# Binder changes against a peptidyl-prolyl cis-trans isomerase

The target is a peptidyl-prolyl cis-trans isomerase from Lentisphaerota.

Target sequence: MSRLQPQRIPNPKETKPVTSNFATEDKKISYCIGIDIAAKISRLPLRLDLEAFLDAFITIAEGREPKIKQEDFQKTMQAFQQKLEREAGQARSDNAAAGDAYRAKNAARDGVVTTASGLQVEILEPGQGDCPKVDSTVRVHYAGTLIDGTEFDSSYQRGEPAEFPLDRVIPGWTEGLQHLRVGGKARLVIPPELAYGEQGAGPDIGPNATLIFEVELLAIRQ

Starting minibinder: MTFQEIIKIELEKLDVILDEAEESKTSPKILKDKKHITFFEQILLLIQLAKEFYKEIIKSNKQ

In silico complex, binder last:
């Protein structure tokens, strides 16, 4: 941090953004960059202790040695990573068990067909037109939920239909939409192996999640 | 490398991580060829970035 000699900044109304007030401009520019960095930090999925964070930043920026030695840094990061791995492992196991139970129960419902892949399809409205092929682009309305009812995606919420090439979606959709005729609606219960598996996807879809979609096929685009 | 050069590289890598997380949050979840990094993956990338930054700082201080 540069220690500029104190020149009192005149009333902001009296100073134009000109180079003649360089020391003041440097301070303003530095502050603005700090705001930008703070906005990036706010996007982190971690709650930070700001006092510790700023102390480390200033220490390093001033060219001083980190207060944490390399051994302790490595231990801290390793412990954090191990904790996260344990939590992910617990979620994988819990979601797998709950999903298996859900799909077993759903498979017994009237109107549900379980395909060879393990996909479960229930035709809610039969439709009249053609079924899409694997290389079709479909125009749909859809809503996706987890087995606990939590909605993770919906074209209805966005207020407009969506279009997807069937060869660029999760395998459960690729297969499932081919059972549906234009004008029809289906409920798809998709095992994780036909979706995002043990990894999950984004903040909403955890590991080994079973996905539930209601899909209206509005059109097939060629 | 100077601190400003090191932090610039660090911030560029952080931007990539943050942008991938934002795309994962806003992208339709059915598209398999879109990157949908999980919370766990995001934190692992941040841990890796922190480890690389620490190494560069220590290396720079030995100059």

All structures and effects on binding are computed rather than measured, and may be mistaken.

## Round 1: F3N/I43K

In the binder's first helix, F3 rests against target F57, I60 and A61. In its second, I43 meets target P45, L46, F80 and L84. The variant outperforms the starting design in silico and becomes the running best.

N3 hydrogen-bonds to the backbone of target I60, while binder I7 gains contact with target I60 and A61. K43 keeps the old partners except F80, probably because lysine's hydrocarbon stem can still pack. Neither change can be credited alone.

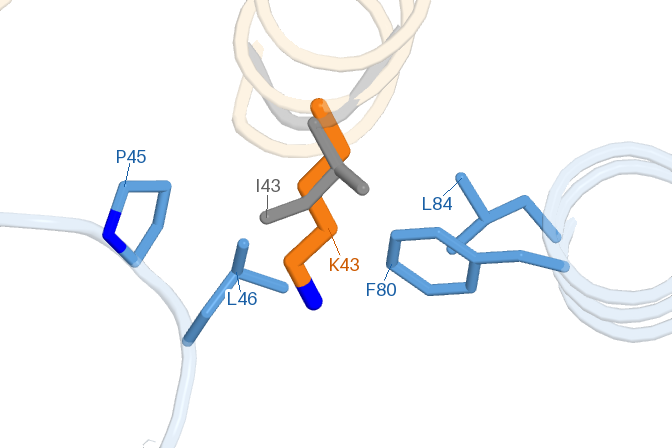
I43K beside target P45, L46, F80 and L84, with the old side chain gray, the new one orange and target residues blue. Throughout, dashed lines are the polar contacts of just the one model drawn; the text goes by what most predictions agree on, which may be fewer bonds.

## Round 2: L31K/K43L

L31, in the loop between the binder's helices, touches target F164 and makes a backbone hydrogen bond to target Y196. Binder K43 lies against target P45, L46 and L84. Predicted affinity falls sharply. The variant cannot be placed reliably on the target, so contacts cannot show which change is responsible.

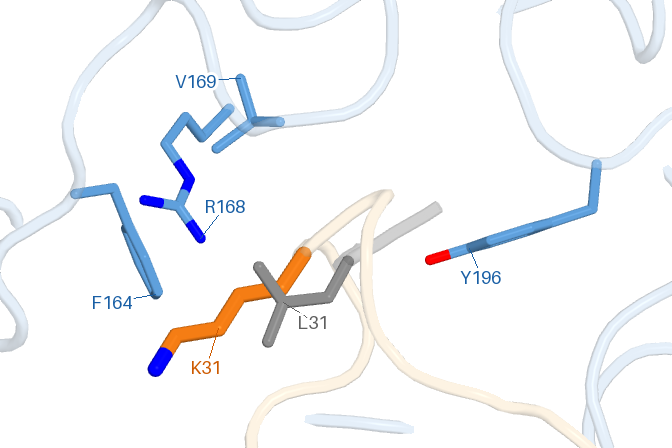
L31K with target F164, R168, V169 and Y196.

## Round 3: N3Y/I7T/L31A/I47D

Binder N3 and I7 sit on target I60, L31 on target F164, and I47 on target M77, F80 and Q81. Together the changes are predicted to be very harmful, and no dependable binding mode emerges. Shrinking hydrophobic side chains and putting a carboxylate against a largely nonpolar helix face could both contribute.

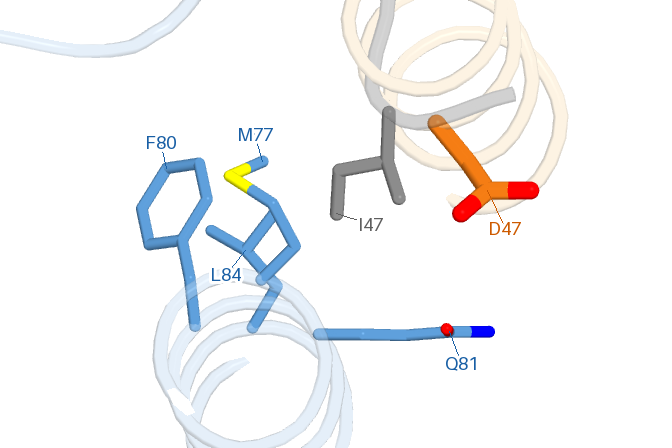
I47D alongside target M77, F80, Q81 and L84.

## Round 4: I30Y/K43L

Binder loop residue I30 nestles among target F164, W173 and F213, its backbone bonded to that of target I170. Binder K43 contacts target P45, L46 and L84. This pair underperforms the running best in silico by a wide margin, and its placement is uncertain. Tyrosine may be too large for the aromatic pocket, although K43L could also be at fault.

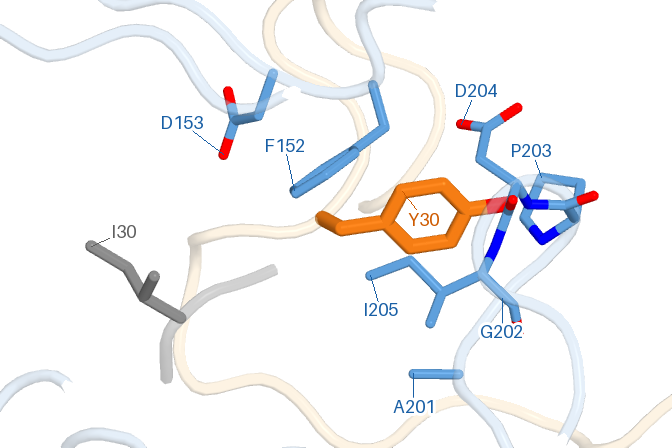
I30Y, overlaid on the earlier design's pose, with target F152, D153 and A201 through I205.

## Round 5: K29Y/N61E

In the binder's loop, K29 lies against target F152 and I205, with backbone hydrogen bonds to target D153 and Y196. Near the end of the second helix, N61 touches target E65. The changes are predicted to impair binding severely, leaving no trustworthy model of the complex. A rigid ring may fit poorly where flexible lysine lay, and the new glutamate may repel E65.

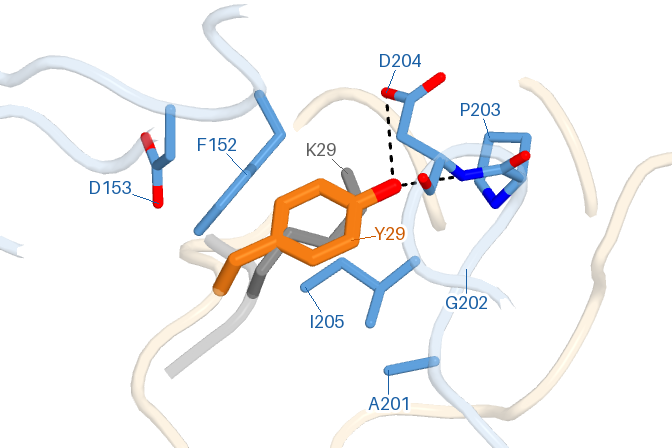
K29Y near target F152, D153 and A201 through I205.

## Round 6: E22D/I30R

E22, in the binder's first helix, only grazes target R43, while binder I30 fills the aromatic pocket. A steep fall in predicted affinity follows.

D22 forms a salt bridge with R43, but R30 is out of the pocket and merely brushes target R168. The loop shifts: binder P28 takes over the backbone bond to target I170, and binder K29 loses target F152, D153 and I205. The pocket apparently rejects a long, charged side chain, at a cost the new salt bridge does not repay.

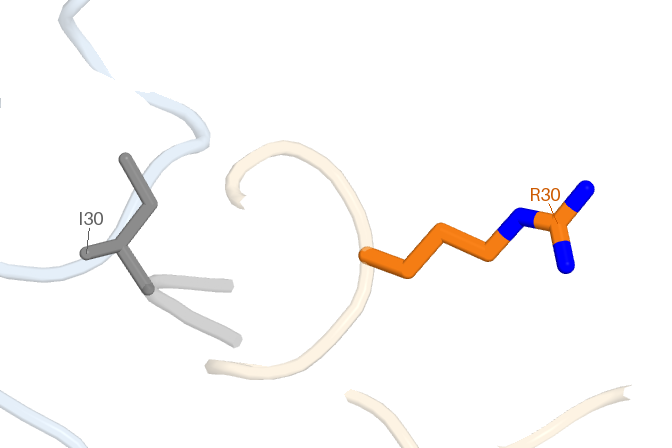
I30R, with the old binder overlaid on the new pose and no target residue near enough to draw.

## Round 7: P28Q/K43L

Binder P28 leans on target F164 from the loop, and binder K43 on target P45, L46 and L84. The variant underperforms badly in silico and has no well-defined position on the target. Proline's ring may help shape the loop, but its loss cannot be separated from the effect of K43L.

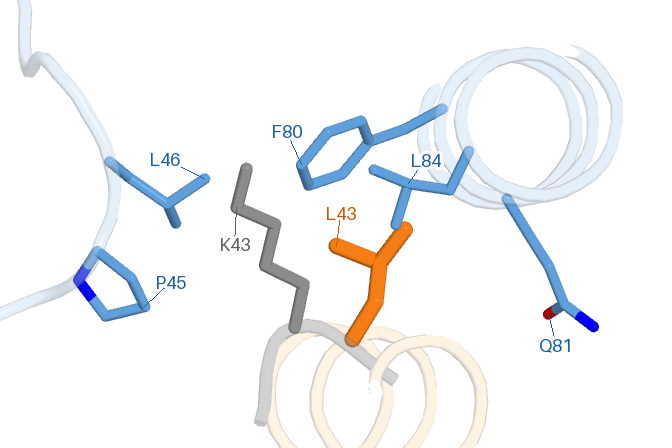
K43L, superimposed on the earlier design's pose, with target P45, L46, F80, Q81 and L84.

## Round 8: L14F/D15F/L31K/I37M

On the binder's first helix, L14 skims target I41 and L44, and D15 forms a salt bridge with target K40. In its loop, L31 contacts target F164 and Y196, and I37 lightly meets target G202 and P203. Predicted affinity falls.

F14 packs more fully on the same partners, while K31 and M37 preserve the old contacts. F15 trades the salt bridge for contact with target I37, and binder L18 loses its hold on target R43. These losses along the first helix are the likeliest cause.

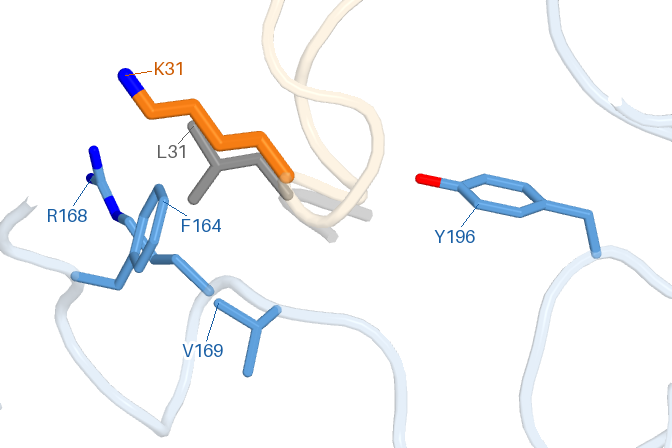
L31K amid target F164, R168, V169 and Y196.

## Round 9: K25Y/P28V

K25, late in the binder's first helix, touches target P203, and binder P28 touches target F164. Replacing both is predicted to be strongly harmful. No reliable complex is available to explain why, though losing proline may again loosen the loop.

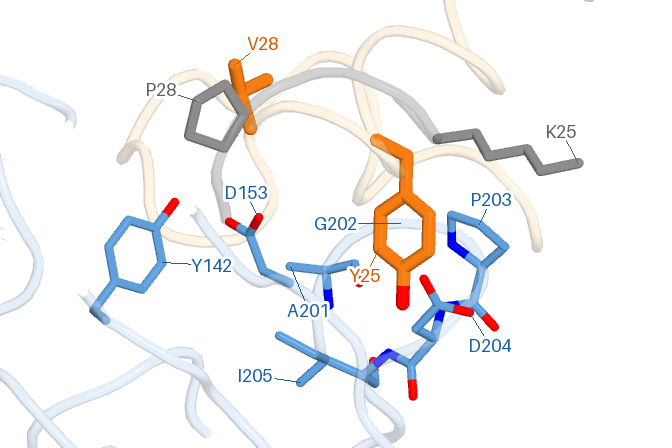
K25Y/P28V, overlaid on the earlier design's pose, with target Y142, D153 and A201 through I205.

## Round 10: I37L/T38S

Late in the binder's loop, I37 has glancing contact with target G202 and P203, and T38 rests on target A201 and G202. The pair is predicted to be harmless but brings no gain, so it is not carried forward.

L37 and S38 both just reach G202 and P203, and binder K25 loses contact with P203. Side-chain packing here seems to matter little, at least for such conservative changes.

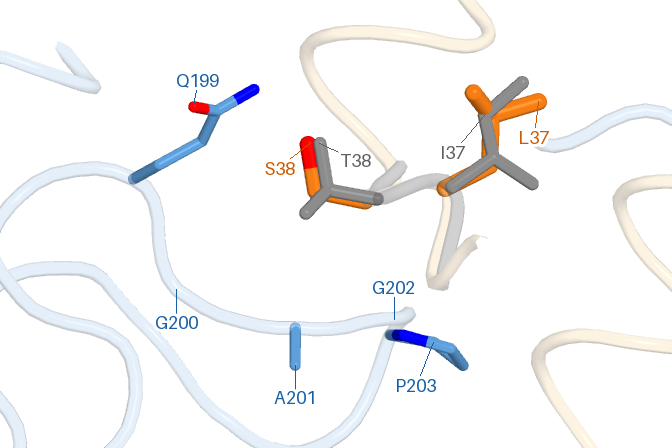
I37L/T38S beside target Q199 through P203.

## Round 11: L18Q/D33Y

Binder L18 lies along target K40 and R43, with a backbone hydrogen bond to the latter. D33, in the binder's loop, pairs its charge with target R168. Predicted affinity drops heavily, and the binding mode becomes uncertain. Tyrosine cannot keep the salt bridge, and glutamine may cover the target's long side chains less well than leucine.

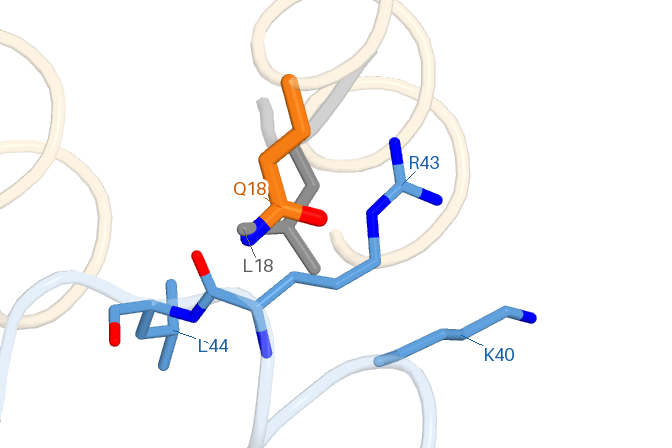
L18Q with target K40, R43 and L44.

## Round 12: I30R/H36D/F40D/L44V

In the binder's loop, I30 occupies the aromatic pocket and H36 meets target Y196, A201 and G202. On its second helix, F40 covers target L84, E85 and A88, and L44 touches target Q81. The set is predicted to impair binding greatly, with no credible docked arrangement. Charges at the formerly hydrophobic positions 30 and 40 are plausible causes.

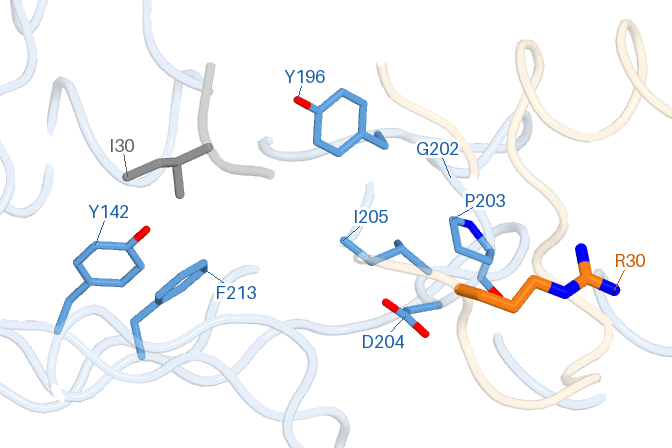
I30R, placed on the earlier design's pose, with target Y142, Y196, G202 through I205 and F213.

## Round 13: N3L/K29E

Binder N3 hydrogen-bonds to the backbone of target I60, while binder K29 engages target F152, D153, Y196 and I205. In silico, the variant greatly underperforms the running best and cannot be positioned with confidence. Leucine cannot make asparagine's side-chain hydrogen bond, and the charge reversal may be unfavorable near acidic D153.

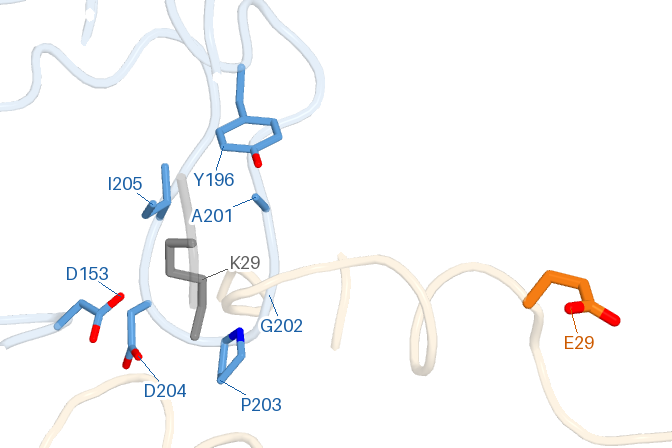
K29E, overlaid on the earlier design's pose, with target D153, Y196 and A201 through I205.

## Round 14: I30D/F40Y

Binder I30 packs among target F164, W173 and F213, and binder F40 against target L84, E85 and A88. These changes are predicted to be highly harmful, and the geometry of the complex is unresolved. Burying aspartate among aromatic rings is probably costlier than adding a hydroxyl at position 40, though neither is tested alone.

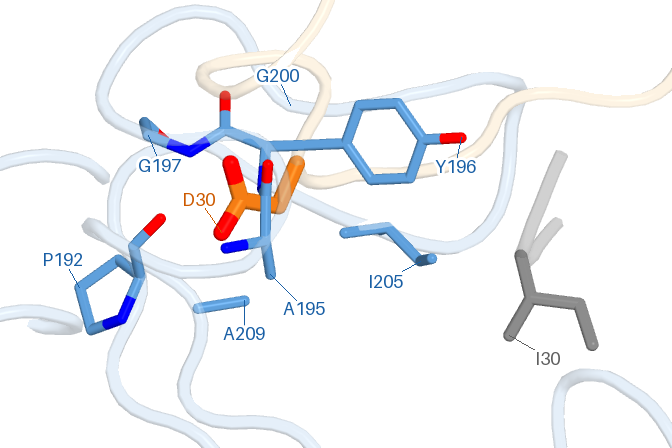
I30D, superimposed on the earlier design's pose, with target residues including Y196, G200 and I205.

## Round 15: Q4L/F39V/L44I/N61Q

Q4, on the binder's first helix, scarcely reaches target A61. On its second helix, F39 contacts target P45 and P203, L44 contacts target Q81, and N61 contacts target E65. Predicted affinity rises, and all four changes enter the running best.

L4 now packs against A61, V39 retains only P203, and I44 keeps Q81. Q61 stays on E65 and adds a hydrogen bond to the backbone of target R64. Elsewhere, binder K51 gains target F73 and binder T38 loses target G202. Better nonpolar contact at position 4 and glutamine's longer reach may both help, but their shares are unknown.

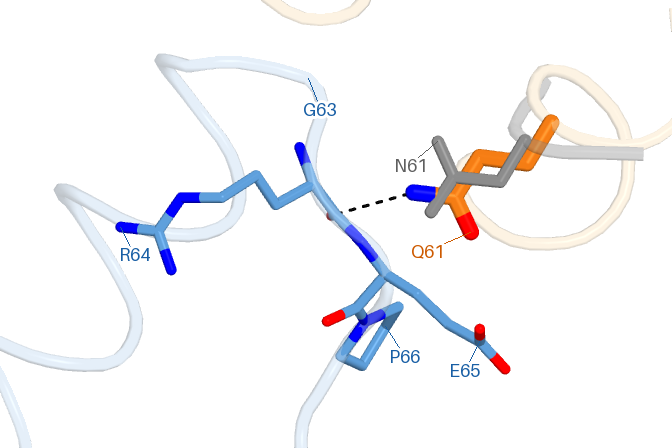
N61Q next to target G63, R64, E65 and P66.

## Round 16: I47V/I57L

Along the binder's second helix, I47 meets target M77, F80 and Q81, and I57 meets target I60 and P66. The variant underperforms the new running best in silico.

V47 no longer reaches Q81, and L57 loses P66. Binder K51 and F53 also part from target F73 and I60, respectively. This helix face appears to need the proper size and branching as well as hydrophobicity.

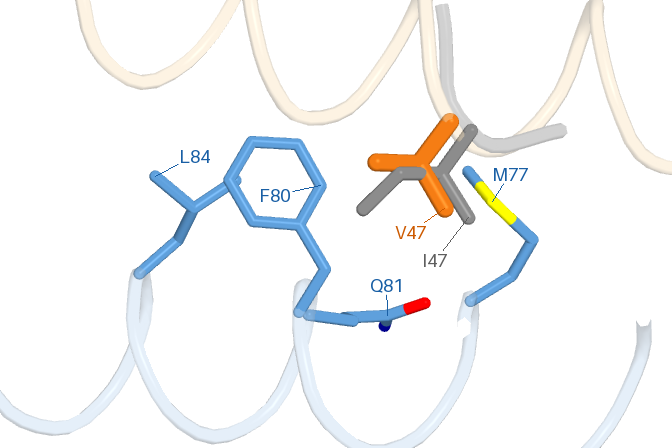
I47V against target M77, F80, Q81 and L84.

## Round 17: I47Q/Y54S

Binder I47 sits on target M77, F80 and Q81. Two turns along, Y54 packs with target P66, Q70 and F73 and hydrogen-bonds to the backbone of target I68 and Q70. The pair is predicted to weaken binding drastically, and no convincing complex results. Serine is probably too short to replace tyrosine's ring or reach its partners, while glutamine makes a packing position polar.

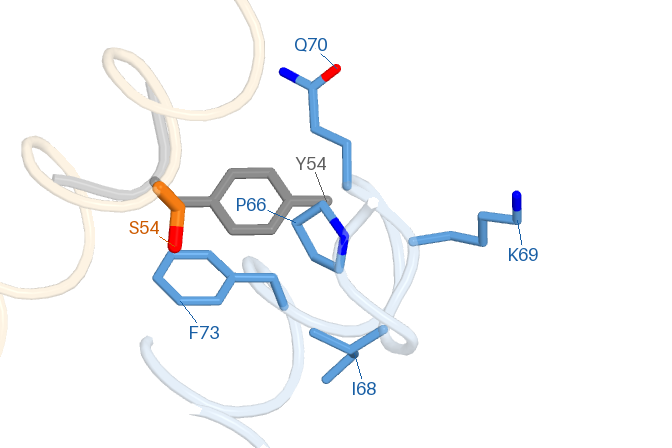
Y54S, overlaid on the earlier design's pose, with target P66, I68, K69, Q70 and F73.

## Round 18: I30P/L31R/H36Y/K51Q

In the binder's loop, I30 contacts target F164, V169, W173 and F213, L31 touches target F164, and H36 hydrogen-bonds to target Y196. Binder K51 lies on target F73 and M77. Predicted affinity is essentially unchanged, and the running best stands.

P30 packs with target Y142, F164 and W173 and preserves the backbone bond to target I170. R31, Y36 and Q51 retain their predecessors' packing, though Y36 lacks the hydrogen bond to Y196. Compact, nonpolar proline seems to suit the pocket where tyrosine, arginine and aspartate do not.

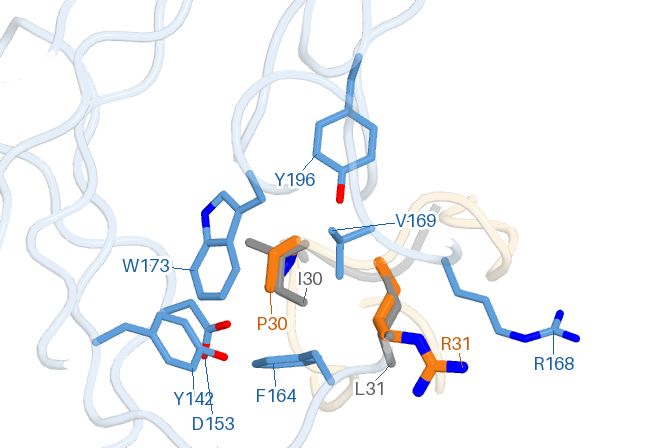
I30P/L31R among target Y142, D153, F164, R168, V169, W173 and Y196.

## The final design: F3N/Q4L/F39V/I43K/L44I/N61Q

The overall best combines the changes of rounds 1 and 15. It far outperforms the starting design in silico, and its interface is predicted with confidence.

Final sequence: MTNLEIIKIELEKLDVILDEAEESKTSPKILKDKKHITVFEQKILLIQLAKEFYKEIIKSQKQ

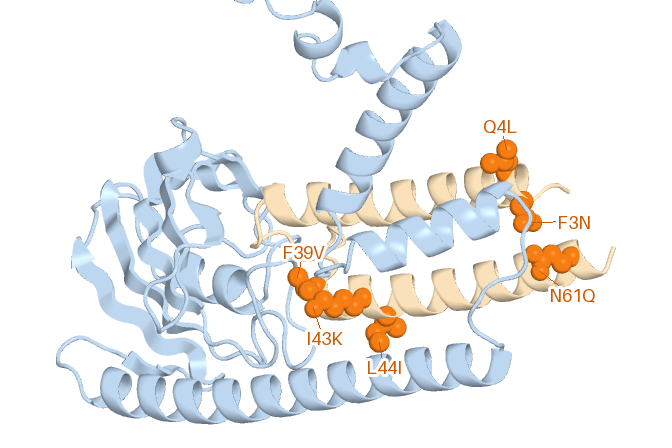
The whole final complex, with the target pale blue, the binder pale orange and side chains that differ from the start as orange spheres.

## What this target wants from a binder

Because changes always come in groups, preferences at single positions are inferences. In the binder's loop, the predictions favor a compact nonpolar residue at 30, isoleucine or possibly proline, in the target's aromatic pocket. They also favor keeping binder P28 and K29, the loop's backbone hydrogen bonds, and D33 opposite target R168. Binder positions 31 and 36 to 38 accept some substitutions.

On the binder's second helix, the predictions favor hydrophobic F40, full-sized isoleucines at 47 and 57, and Y54 for both packing and hydrogen bonding. Lysine at 43 and a backbone-bonding glutamine at 61 accompany the predicted gains. On the first helix, the favored pattern is polar N3 with nonpolar L4 and I7 around target I60 and A61, then acidic D15 and aliphatic L18 against target K40 and R43.

The predictions disfavor charge or a large ring at binder position 30, tyrosine or glutamate at 29, acids on the hydrophobic helix face, and smaller side chains at 47 and 54. Every variant with leucine at 43 or without proline at 28 also fares much worse in silico. New contacts elsewhere are not expected to make up for an existing anchor that is lost.